Designing a minibinder against DUF6908: reading an interface one substitution at a time

The target is a DUF6908 domain-containing protein from Halobacteria. The binder is a minibinder, a single small protein of 67 residues. Everything below, structures and effects alike, is computed by a model; nobody has measured binding.

Target sequence: MKLEAVQQILEEEGTSIEEMEVNESYSYDGGEAFNDLSIEKVYDNVLSVEQHYTQRMDRMSDPEVRFDVSDPDNWMPIEYRQDPGLYRRDEEDGLEMDDFLKTWDKNLQNQFPAEEVTGGDER

Starting binder sequence: HITVEELAEWARPKIKLIAELSGLDPEHVRELAQQILYRLLQNVDDEEDKEILEEVVEEVLEEIKNQ

Here is the predicted structure of the unmutated complex.
């Protein structure tokens, strides 16, 4: 399982999970209709995908999922954050969320079509 | 591109996941589901579409309560 929306965005940026440096990130504005999208390589084998919004000057995750991407074709979700106040982690067995990820991927492809949104910042 | 029906189908699995990950805290689930609903309603101008989203969220919360 992986987020095809994210993979397509990285391909349009001319990169891949394997080519990204640690702390390299891409951010996309969701406008008025959608939460913003951030994609970050947080460790050699860990990719963060986050949608977020601002509430009272605070960045709010809705959600953030961190994936073990040691197999770039089979992403294992290991952390989930939903602000305010929900955080779960299981680095050993992963979190069970296949139904959510299928829906999230479909929504991300609609909200952030790769060929329309590319041009994010490289860090 | 995104219809209210698609927004409703997005909300169902997210709320169910939150309930599963929250474990034994159904009040936290309700608080998070209401926040999600408020965010989704900002995408919707049509009053009938707002009622659809509100009904979906309440249906999912009732399902969770009955589990």
């Amino acid at each position: 399982m992986k987020l095809e929306a994210v993979q397509q965005i990285l391909e349009e940026e001319g990169t891949s999970i394997e080519e990204m440096e640690v702390n390299e990130s891409y951010s996309y504005d969701g406008g008025e209709a959608f939460n913003d999208l951030s994609i970050e390589k947080v460790y050699d084998n860990v990719l963060s995908v986050e949608q977020h919004y601002t509430q009272r000057m605070d960045r709010m995750s809705d959600p953030e999922v961190r994936f073990d991407v040691s197999d770039p074709d089979n992403w294992m979700p290991i952390e989930y954050r939903q602000d305010p106040g929900l955080y779960r982690r299981d680095e050993e067995d992963g979190l069970e969320m296949d139904d959510f990820l299928k829906t999230w991927d479909k929504n991300l492809q609609n909200q952030f079509p790769a060929e329309e949104v590319t041009g994010g910042d490289e860090r | 591109h995104i219809t209210v029906e698609e927004l409703a189908e997005w909300a169902r699995p997210k709320i169910k996941l939150i309930a599963e990950l929250s474990g034994l805290d159904p009040e936290h689930v309700r608080e998070l589901a209401q926040q999600i609903l408020y965010r989704l309603l900002q995408n919707v101008d049509d009053e009938e579409d707002k009622e659809i989203l509100e009904e979906v969220v309440e249906e999912v919360l009732e399902e969770i309560k009955n589990q």

The site on the target combines three surfaces. A helix offers F100, T103, W104, K106, N107 and Q111, a mix of aromatic and polar groups. Neighboring strands offer Y53, D62, Y80, Q82, L86 and R88. Loops add G31 to N35, P84, and L95 to M97.

The starting binder meets this site mostly with two helices. On its helix 1, W10, P13, K14, L17, I18 and L21 face the target's helix and strands. On its helix 2, L32, R39 and N43 face the strands and the loop around N35. The binder's I2, in the loop before helix 1, rests on target F34.

A substitution is written old residue, position, new residue, so L32->V means that the binder's leucine 32 becomes valine. Each step is compared with the running best, which is at first the starting binder.

1. What happens if the binder takes L32->V and R39->A together, both on helix 2? Prediction: the pair is predicted to be deleterious, and the running best stays. L32 packs against target P84 and L86, while R39 hydrogen-bonds to N35 and lies against Y53. The model no longer places the variant with confidence, so its new contacts cannot be read. A likely reason is lost reach, since both new side chains are smaller.

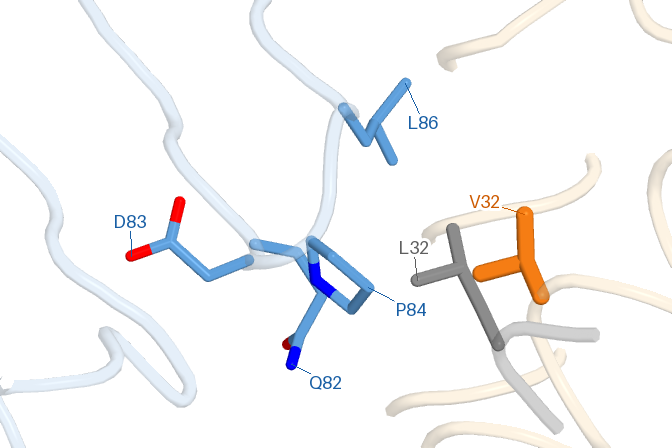
Close-up of L32->V near target residues Q82, D83, P84 and L86, with the old side chain gray, the new one orange and the target's residues blue. The close-ups each come from a single predicted structure, whose polar contacts are dashed; only those that persist from model to model count as bonds in the text.

2. How does the interface respond to L17->N on helix 1 with Q35->R on helix 2? Prediction: computed binding goes down, so neither change is kept. Binder L17 sits among target Y80, M97 and F100, whereas Q35 has no lasting contact. The variant's pose is too uncertain to show what replaces them. Asparagine is polar, which probably suits this greasy pocket poorly.

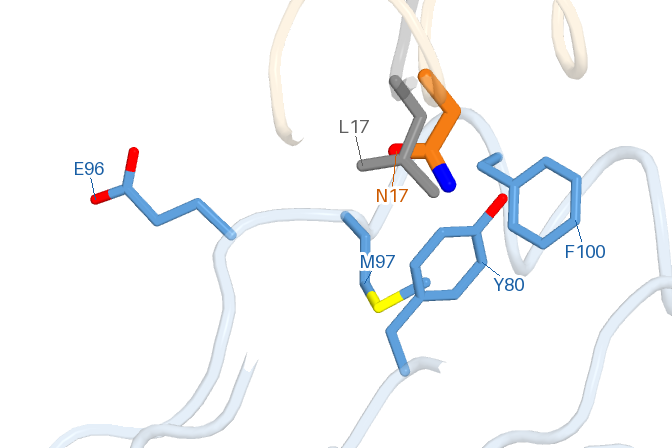
Close-up of L17->N with target residues Y80, E96, M97 and F100.

3. Would L17->P and E20->R, both on helix 1, suit the target? Prediction: the modelled interface deteriorates, and the running best is unchanged. L17 fills the same pocket of Y80, M97 and F100; E20 only grazes target E96. No reliable arrangement emerges for the variant. Proline tends to disrupt a helix, which may matter more here than the charge change at position 20, though the two are not separated.

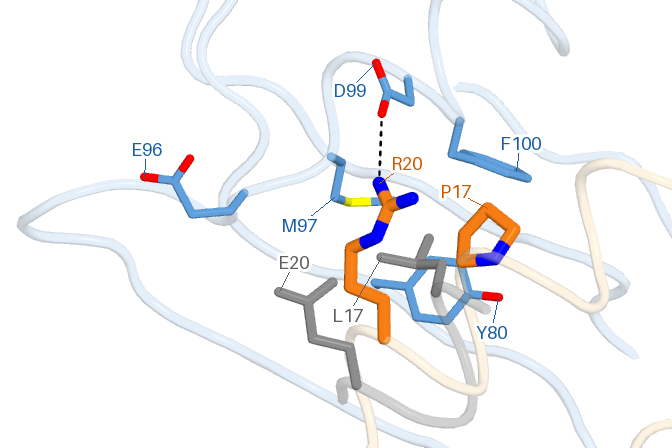
Close-up of L17->P and E20->R with target residues Y80, E96, M97, D99 and F100.

4. What if helix 2 carries L32->W and R39->V? Prediction: this pair is computed to be unfavorable and is set aside. L32 lies on target P84 and L86, and R39 holds N35 and Y53. The model gives no trustworthy placement for either new side chain. Tryptophan is hydrophobic but much bulkier than leucine, so crowding is one possible cause; valine also cannot hydrogen-bond through its side chain as R39 does.

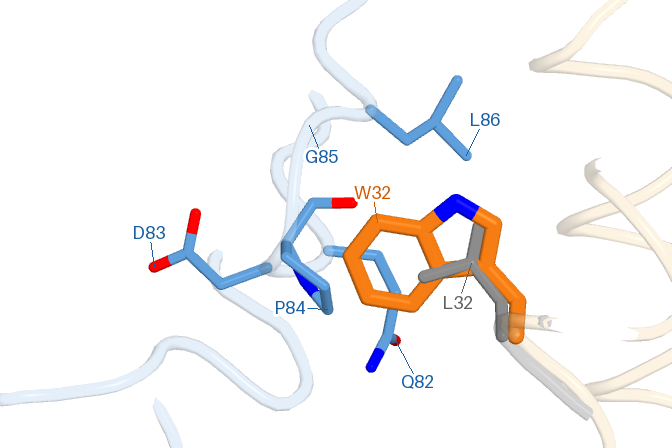
Close-up of L32->W, laid onto the earlier design's pose, with target residues Q82, D83, P84, G85 and L86.

5. And if the same two positions become L32->H and R39->N? Prediction: the substitutions are predicted to be harmful, leaving the running best in place. The contacts at stake are again L32 on target P84 and L86, and R39 with N35 and Y53. The variant's own contacts remain unresolved. Histidine is more polar than leucine, a probable mismatch beside P84 and L86, while asparagine is shorter than arginine.

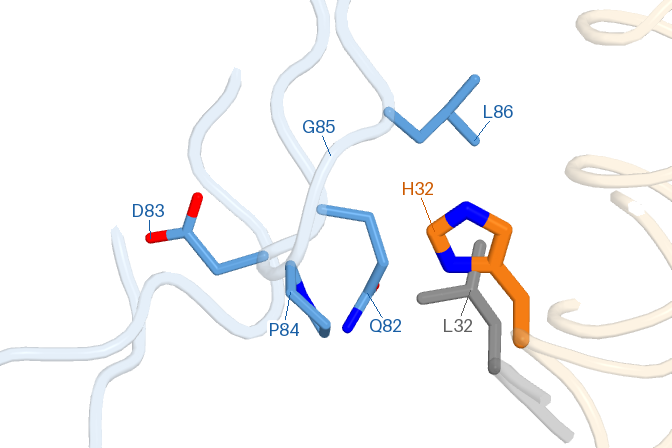
Close-up of L32->H with target residues Q82, D83, P84, G85 and L86.

6. Consider three substitutions at once: W10->K on helix 1, with R39->F and N43->L on helix 2. Where does this lead? Prediction: computed binding goes down, and all three are dropped. W10 covers target F100, T103, W104 and N107. R39 bonds to N35 and touches Y53, and the side chain of N43 bonds to the backbone of A33. None of these can be traced in the variant. Lysine puts a charge where W10 met aromatic rings, a plausible cost, but the trio cannot be untangled.

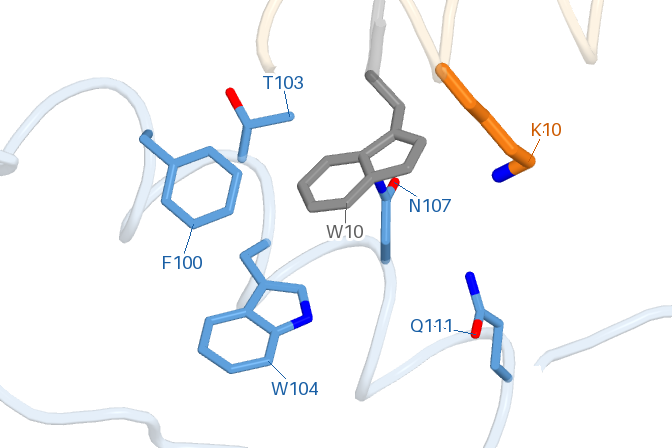
Close-up of W10->K with target residues F100, T103, W104, N107 and Q111.

7. Does the interface accept L21->I on helix 1 with Q35->H on helix 2? Prediction: the pair is predicted to be deleterious and does not go forward. L21 packs on target Y80 and R88, and its backbone hydrogen-bonds to R88. Q35 makes no steady contact. The variant's pose is not dependable. Leucine and isoleucine are equally greasy and equal in size, so the contacts do not explain this result.

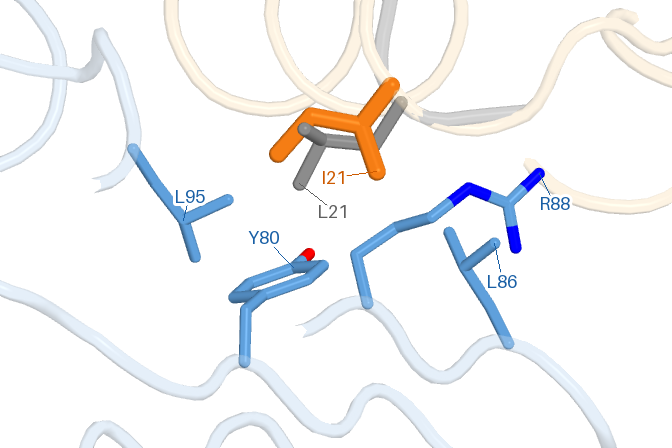
Close-up of L21->I with target residues Y80, L86, R88 and L95.

8. What does P13->S on helix 1 do alongside Q35->R on helix 2? Prediction: the pair is predicted to be neutral, and the running best is retained. P13 packs on target T103, and S13 still does. R35 now rests on P84, and the binder's E9 gains contact with T103. These additions bring no computed advantage, perhaps because they are small and leave the main greasy contacts as they were.

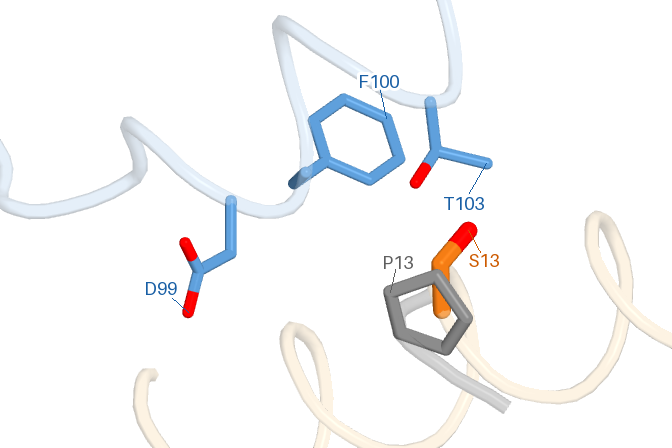
Close-up of P13->S with target residues D99, F100 and T103.

9. How about I2->L in the leading loop and L17->G on helix 1? Prediction: the modelled interface deteriorates, so the running best keeps I2 and L17. I2 leans on target F34, and L17 fills the space by Y80, M97 and F100. The model does not settle on a pose for the variant. Glycine has no side chain to fill that space, a likely contributor, although I2->L is not tested alone.

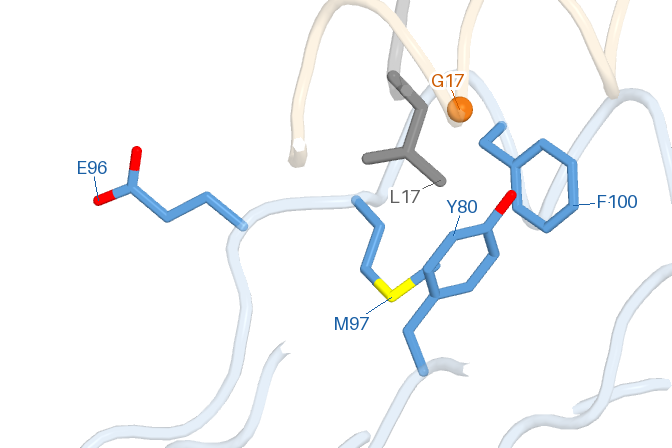
Close-up of L17->G with target residues Y80, E96, M97 and F100.

10. Could L17->H on helix 1 work with Q35->Y on helix 2? Prediction: it is computed to be unfavorable, and the running best stands. L17's partners are target Y80, M97 and F100; Q35 has no stable partner. The new contacts cannot be assigned. Histidine brings polarity to a largely hydrophobic pocket, which probably counts against it.

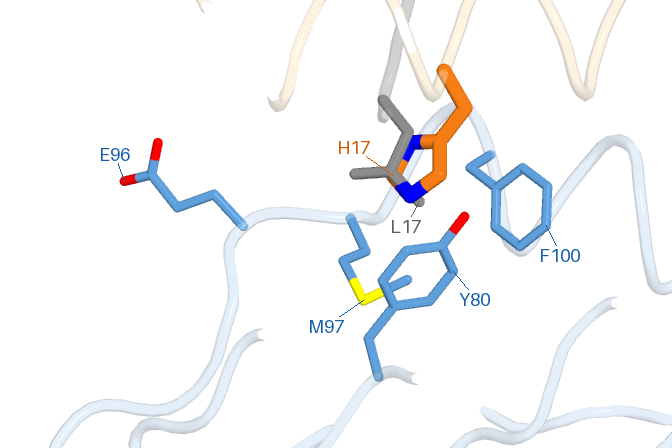
Close-up of L17->H with target residues Y80, E96, M97 and F100.

11. What follows from I18->V and L21->K, both on helix 1? Prediction: the substitutions are predicted to be harmful and are not adopted. I18 packs on target Q82 and L86, while L21 covers Y80 and R88 and bonds to R88 through its backbone. The variant yields no pose worth interpreting. Lysine would bring a positive charge close to the positive R88, a likely repulsion; valine is also slightly smaller than isoleucine.

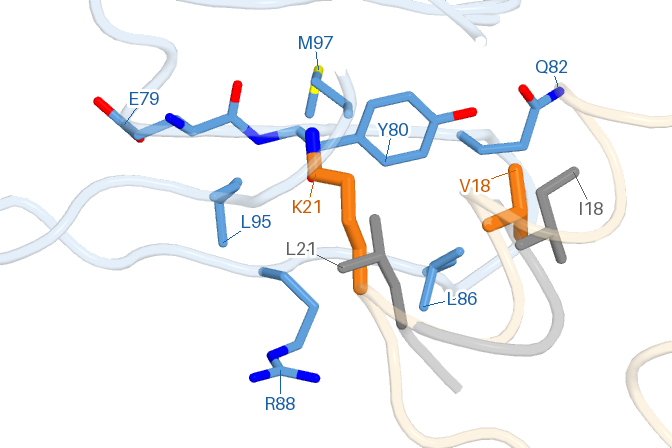
Close-up of L21->K and I18->V, laid onto the earlier design's pose, with target residues E79, Y80, Q82, L86, R88, L95 and M97.

12. What if I2->M in the loop joins H28->L on helix 2? Prediction: the pair is predicted to be strongly beneficial, and both substitutions enter the running best. M2 gives up I2's packing on target F34 and lies lightly near N107 and Q111. L28 stays near P84 and G85, as H28 did, and also reaches L86. L21 loses its packing on R88. Leucine's greasier side chain may suit P84 and L86, but such light contacts do not account for so large a gain.

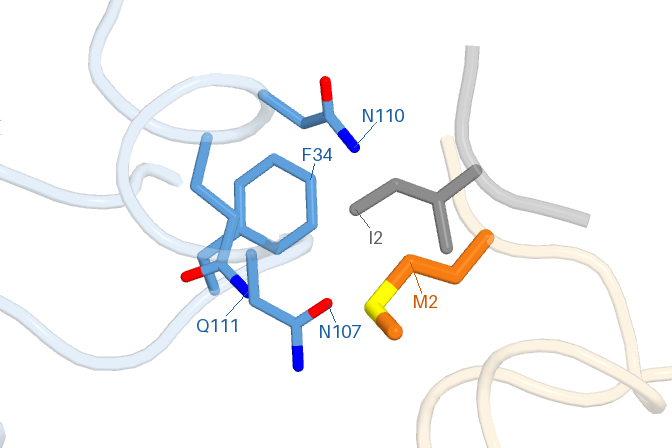
Close-up of I2->M with target residues F34, N107, N110 and Q111.

13. With M2 and L28 in place, how do L21->N on helix 1 and R39->Q on helix 2 fare? Prediction: computed binding goes down sharply, and the running best is untouched. L21 packs on target Y80 and bonds to R88 through its backbone; R39 bonds to N35 and touches Y53. The variant has no confidently modelled contacts. Asparagine is a poor hydrophobic partner for Y80, and glutamine is shorter than arginine and uncharged; either could contribute.

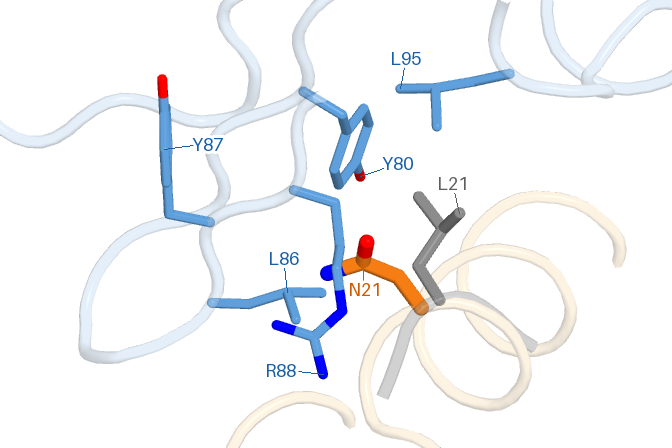
Close-up of L21->N, laid onto the earlier design's pose, with target residues Y80, L86, Y87, R88 and L95.

14. Is I18->L on helix 1 compatible with R39->L on helix 2? Prediction: the pair is predicted to be highly deleterious and is left out. I18 packs on target Q82 and L86, and R39 on Y53 with a hydrogen bond to N35. The variant's interface cannot be located reliably. Leucine keeps the greasy character at 18, but at 39 it removes both charge and hydrogen bonding, the more probable loss.

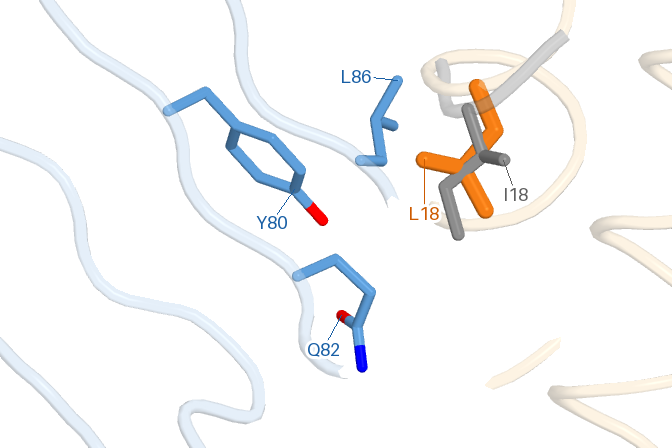
Close-up of I18->L with target residues Y80, Q82 and L86.

15. What results from E6->D and W10->L on helix 1 with N43->R on helix 2? Prediction: the modelled interface improves, and all three join the running best. D6 comes near target N107, which E6 did not. L10 keeps W10's contacts with F100, T103, W104 and N107. R43 keeps the bond to A33's backbone and adds packing on A33 and F34 and a hydrogen bond to N35. Elsewhere E9 gains a salt bridge with K106, while R39 loses its bond to N35 and Q35 one to Y53. Arginine's longer, polar side chain may explain part of the gain, but the three are not separated.

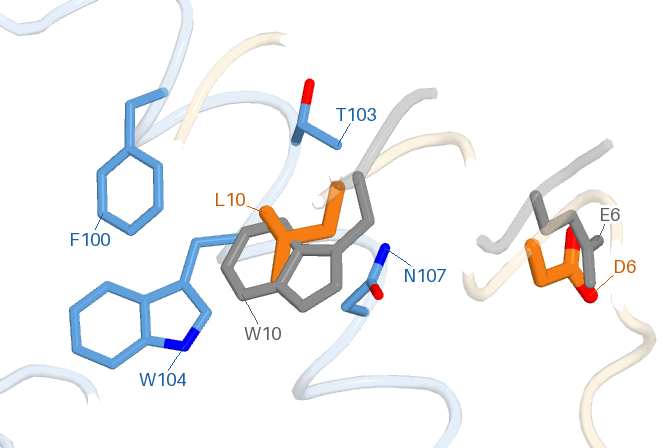
Close-up of W10->L and E6->D with target residues F100, T103, W104 and N107.

16. Would S22->F on helix 1 and L32->Y on helix 2 help this version? Prediction: they are computed to be very unfavorable, so the running best keeps S22 and L32. F22 gains packing on target Y80, L86, Y87 and R88, where S22 merely brushed L86. Y32, however, holds only L86, where L32 also packed on Q82 and P84. L10 loses F100 and I18 loses Q82. The larger aromatic rings may push neighboring contacts out of place.

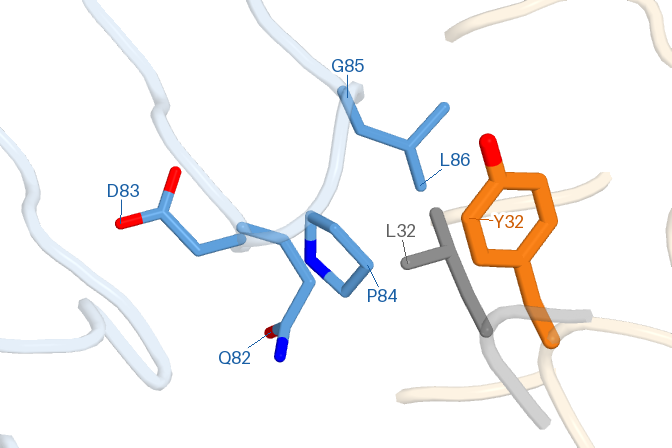
Close-up of L32->Y with target residues Q82, D83, P84, G85 and L86.

17. What changes with H1->S at the start of the chain and P13->V on helix 1? Prediction: the pair is predicted to be strongly helpful, and both substitutions are carried forward. Position 1 touches nothing steadily before or after. V13 keeps P13's packing on target T103 and adds F100. D6 now forms a salt bridge with K106, in place of E9's, and a backbone hydrogen bond to N107, while Q35 bonds to Y53. Valine's hydrophobic side chain plausibly suits F100.

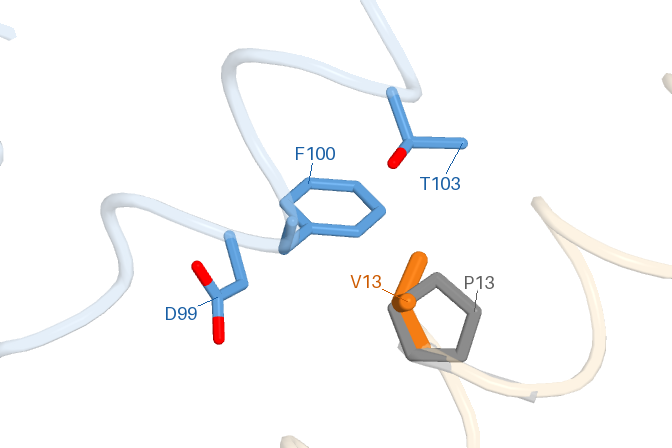
Close-up of P13->V with target residues D99, F100 and T103.

18. How does helix 1 tolerate V13->Q with L17->F? Prediction: computed binding goes down by a large margin, and V13 and L17 remain. Q13 still packs on target F100 and T103. F17 keeps Y80 and M97 but loses F100. L21 gains L86 as L28 loses it. Phenylalanine is hydrophobic but bulkier than leucine, so a poorer fit is one reading; glutamine's polarity beside F100 is another.

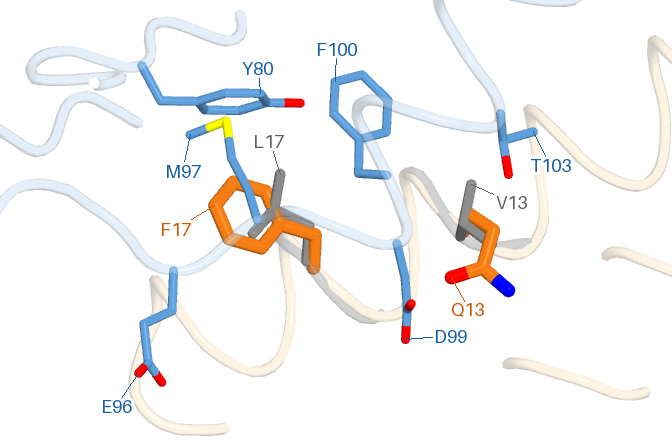
Close-up of L17->F and V13->Q with target residues Y80, E96, M97, D99, F100 and T103.

19. What of D6->S and L21->R on helix 1 with L28->N on helix 2? Prediction: the trio is predicted to be severely harmful and is rejected. D6 makes a salt bridge with target K106 and a backbone hydrogen bond to N107. L21 packs on Y80 and bonds to R88 through its backbone, and L28 packs on L86. The variant's pose is unclear. Serine cannot supply D6's negative charge, and arginine sets positive charge near R88; either may weigh in.

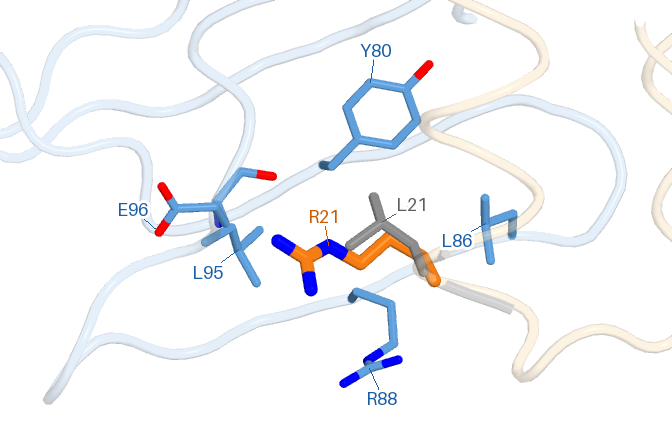
Close-up of L21->R, laid onto the earlier design's pose, with target residues Y80, L86, R88, L95 and E96.

The overall best is therefore the version from step 17, computed to be far better than the starting binder. It carries H1->S, I2->M, E6->D, W10->L, P13->V, H28->L and N43->R.

Final binder sequence: SMTVEDLAELARVKIKLIAELSGLDPELVRELAQQILYRLLQRVDDEEDKEILEEVVEEVLEEIKNQ

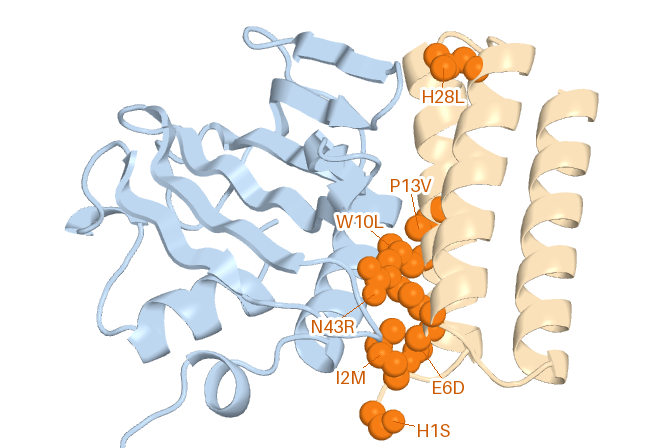
The whole final complex, with the target pale blue, the binder pale orange and the side chains that differ from the start shown as orange spheres.

What this target wants from a binder, as far as the predictions go, is a greasy helix 1 framed by well-placed charges. Position 17 is the clearest case: asparagine, proline, glycine, histidine and phenylalanine all appear in unfavorable sets, so the predictions favor leucine against target Y80, M97 and F100. Position 10 accepts leucine in a favorable set, while lysine appears in an unfavorable one. At 13, valine is favored beside F100 and T103, serine looks neutral, and glutamine falls in a poor pair. Isoleucine at 18 and leucine at 21 are also best kept, with polar or positive replacements at 21 a particular risk near R88.

On helix 2, leucine at 32 outlasts valine, tryptophan, histidine and tyrosine, and leucine at 28 is favored near L86. Arginine at 39 outlasts every replacement tried, though always in company with other substitutions. Arginine at 43 suits the polar loop around N35. Negative charge at 6 answers target K106, and K14, never varied, pairs with D62. Position 35 looks more permissive, since arginine there is harmless in one pair. Most of these lessons come from combined substitutions, so they are guides to what the predictions favor, not proof of what each residue does alone.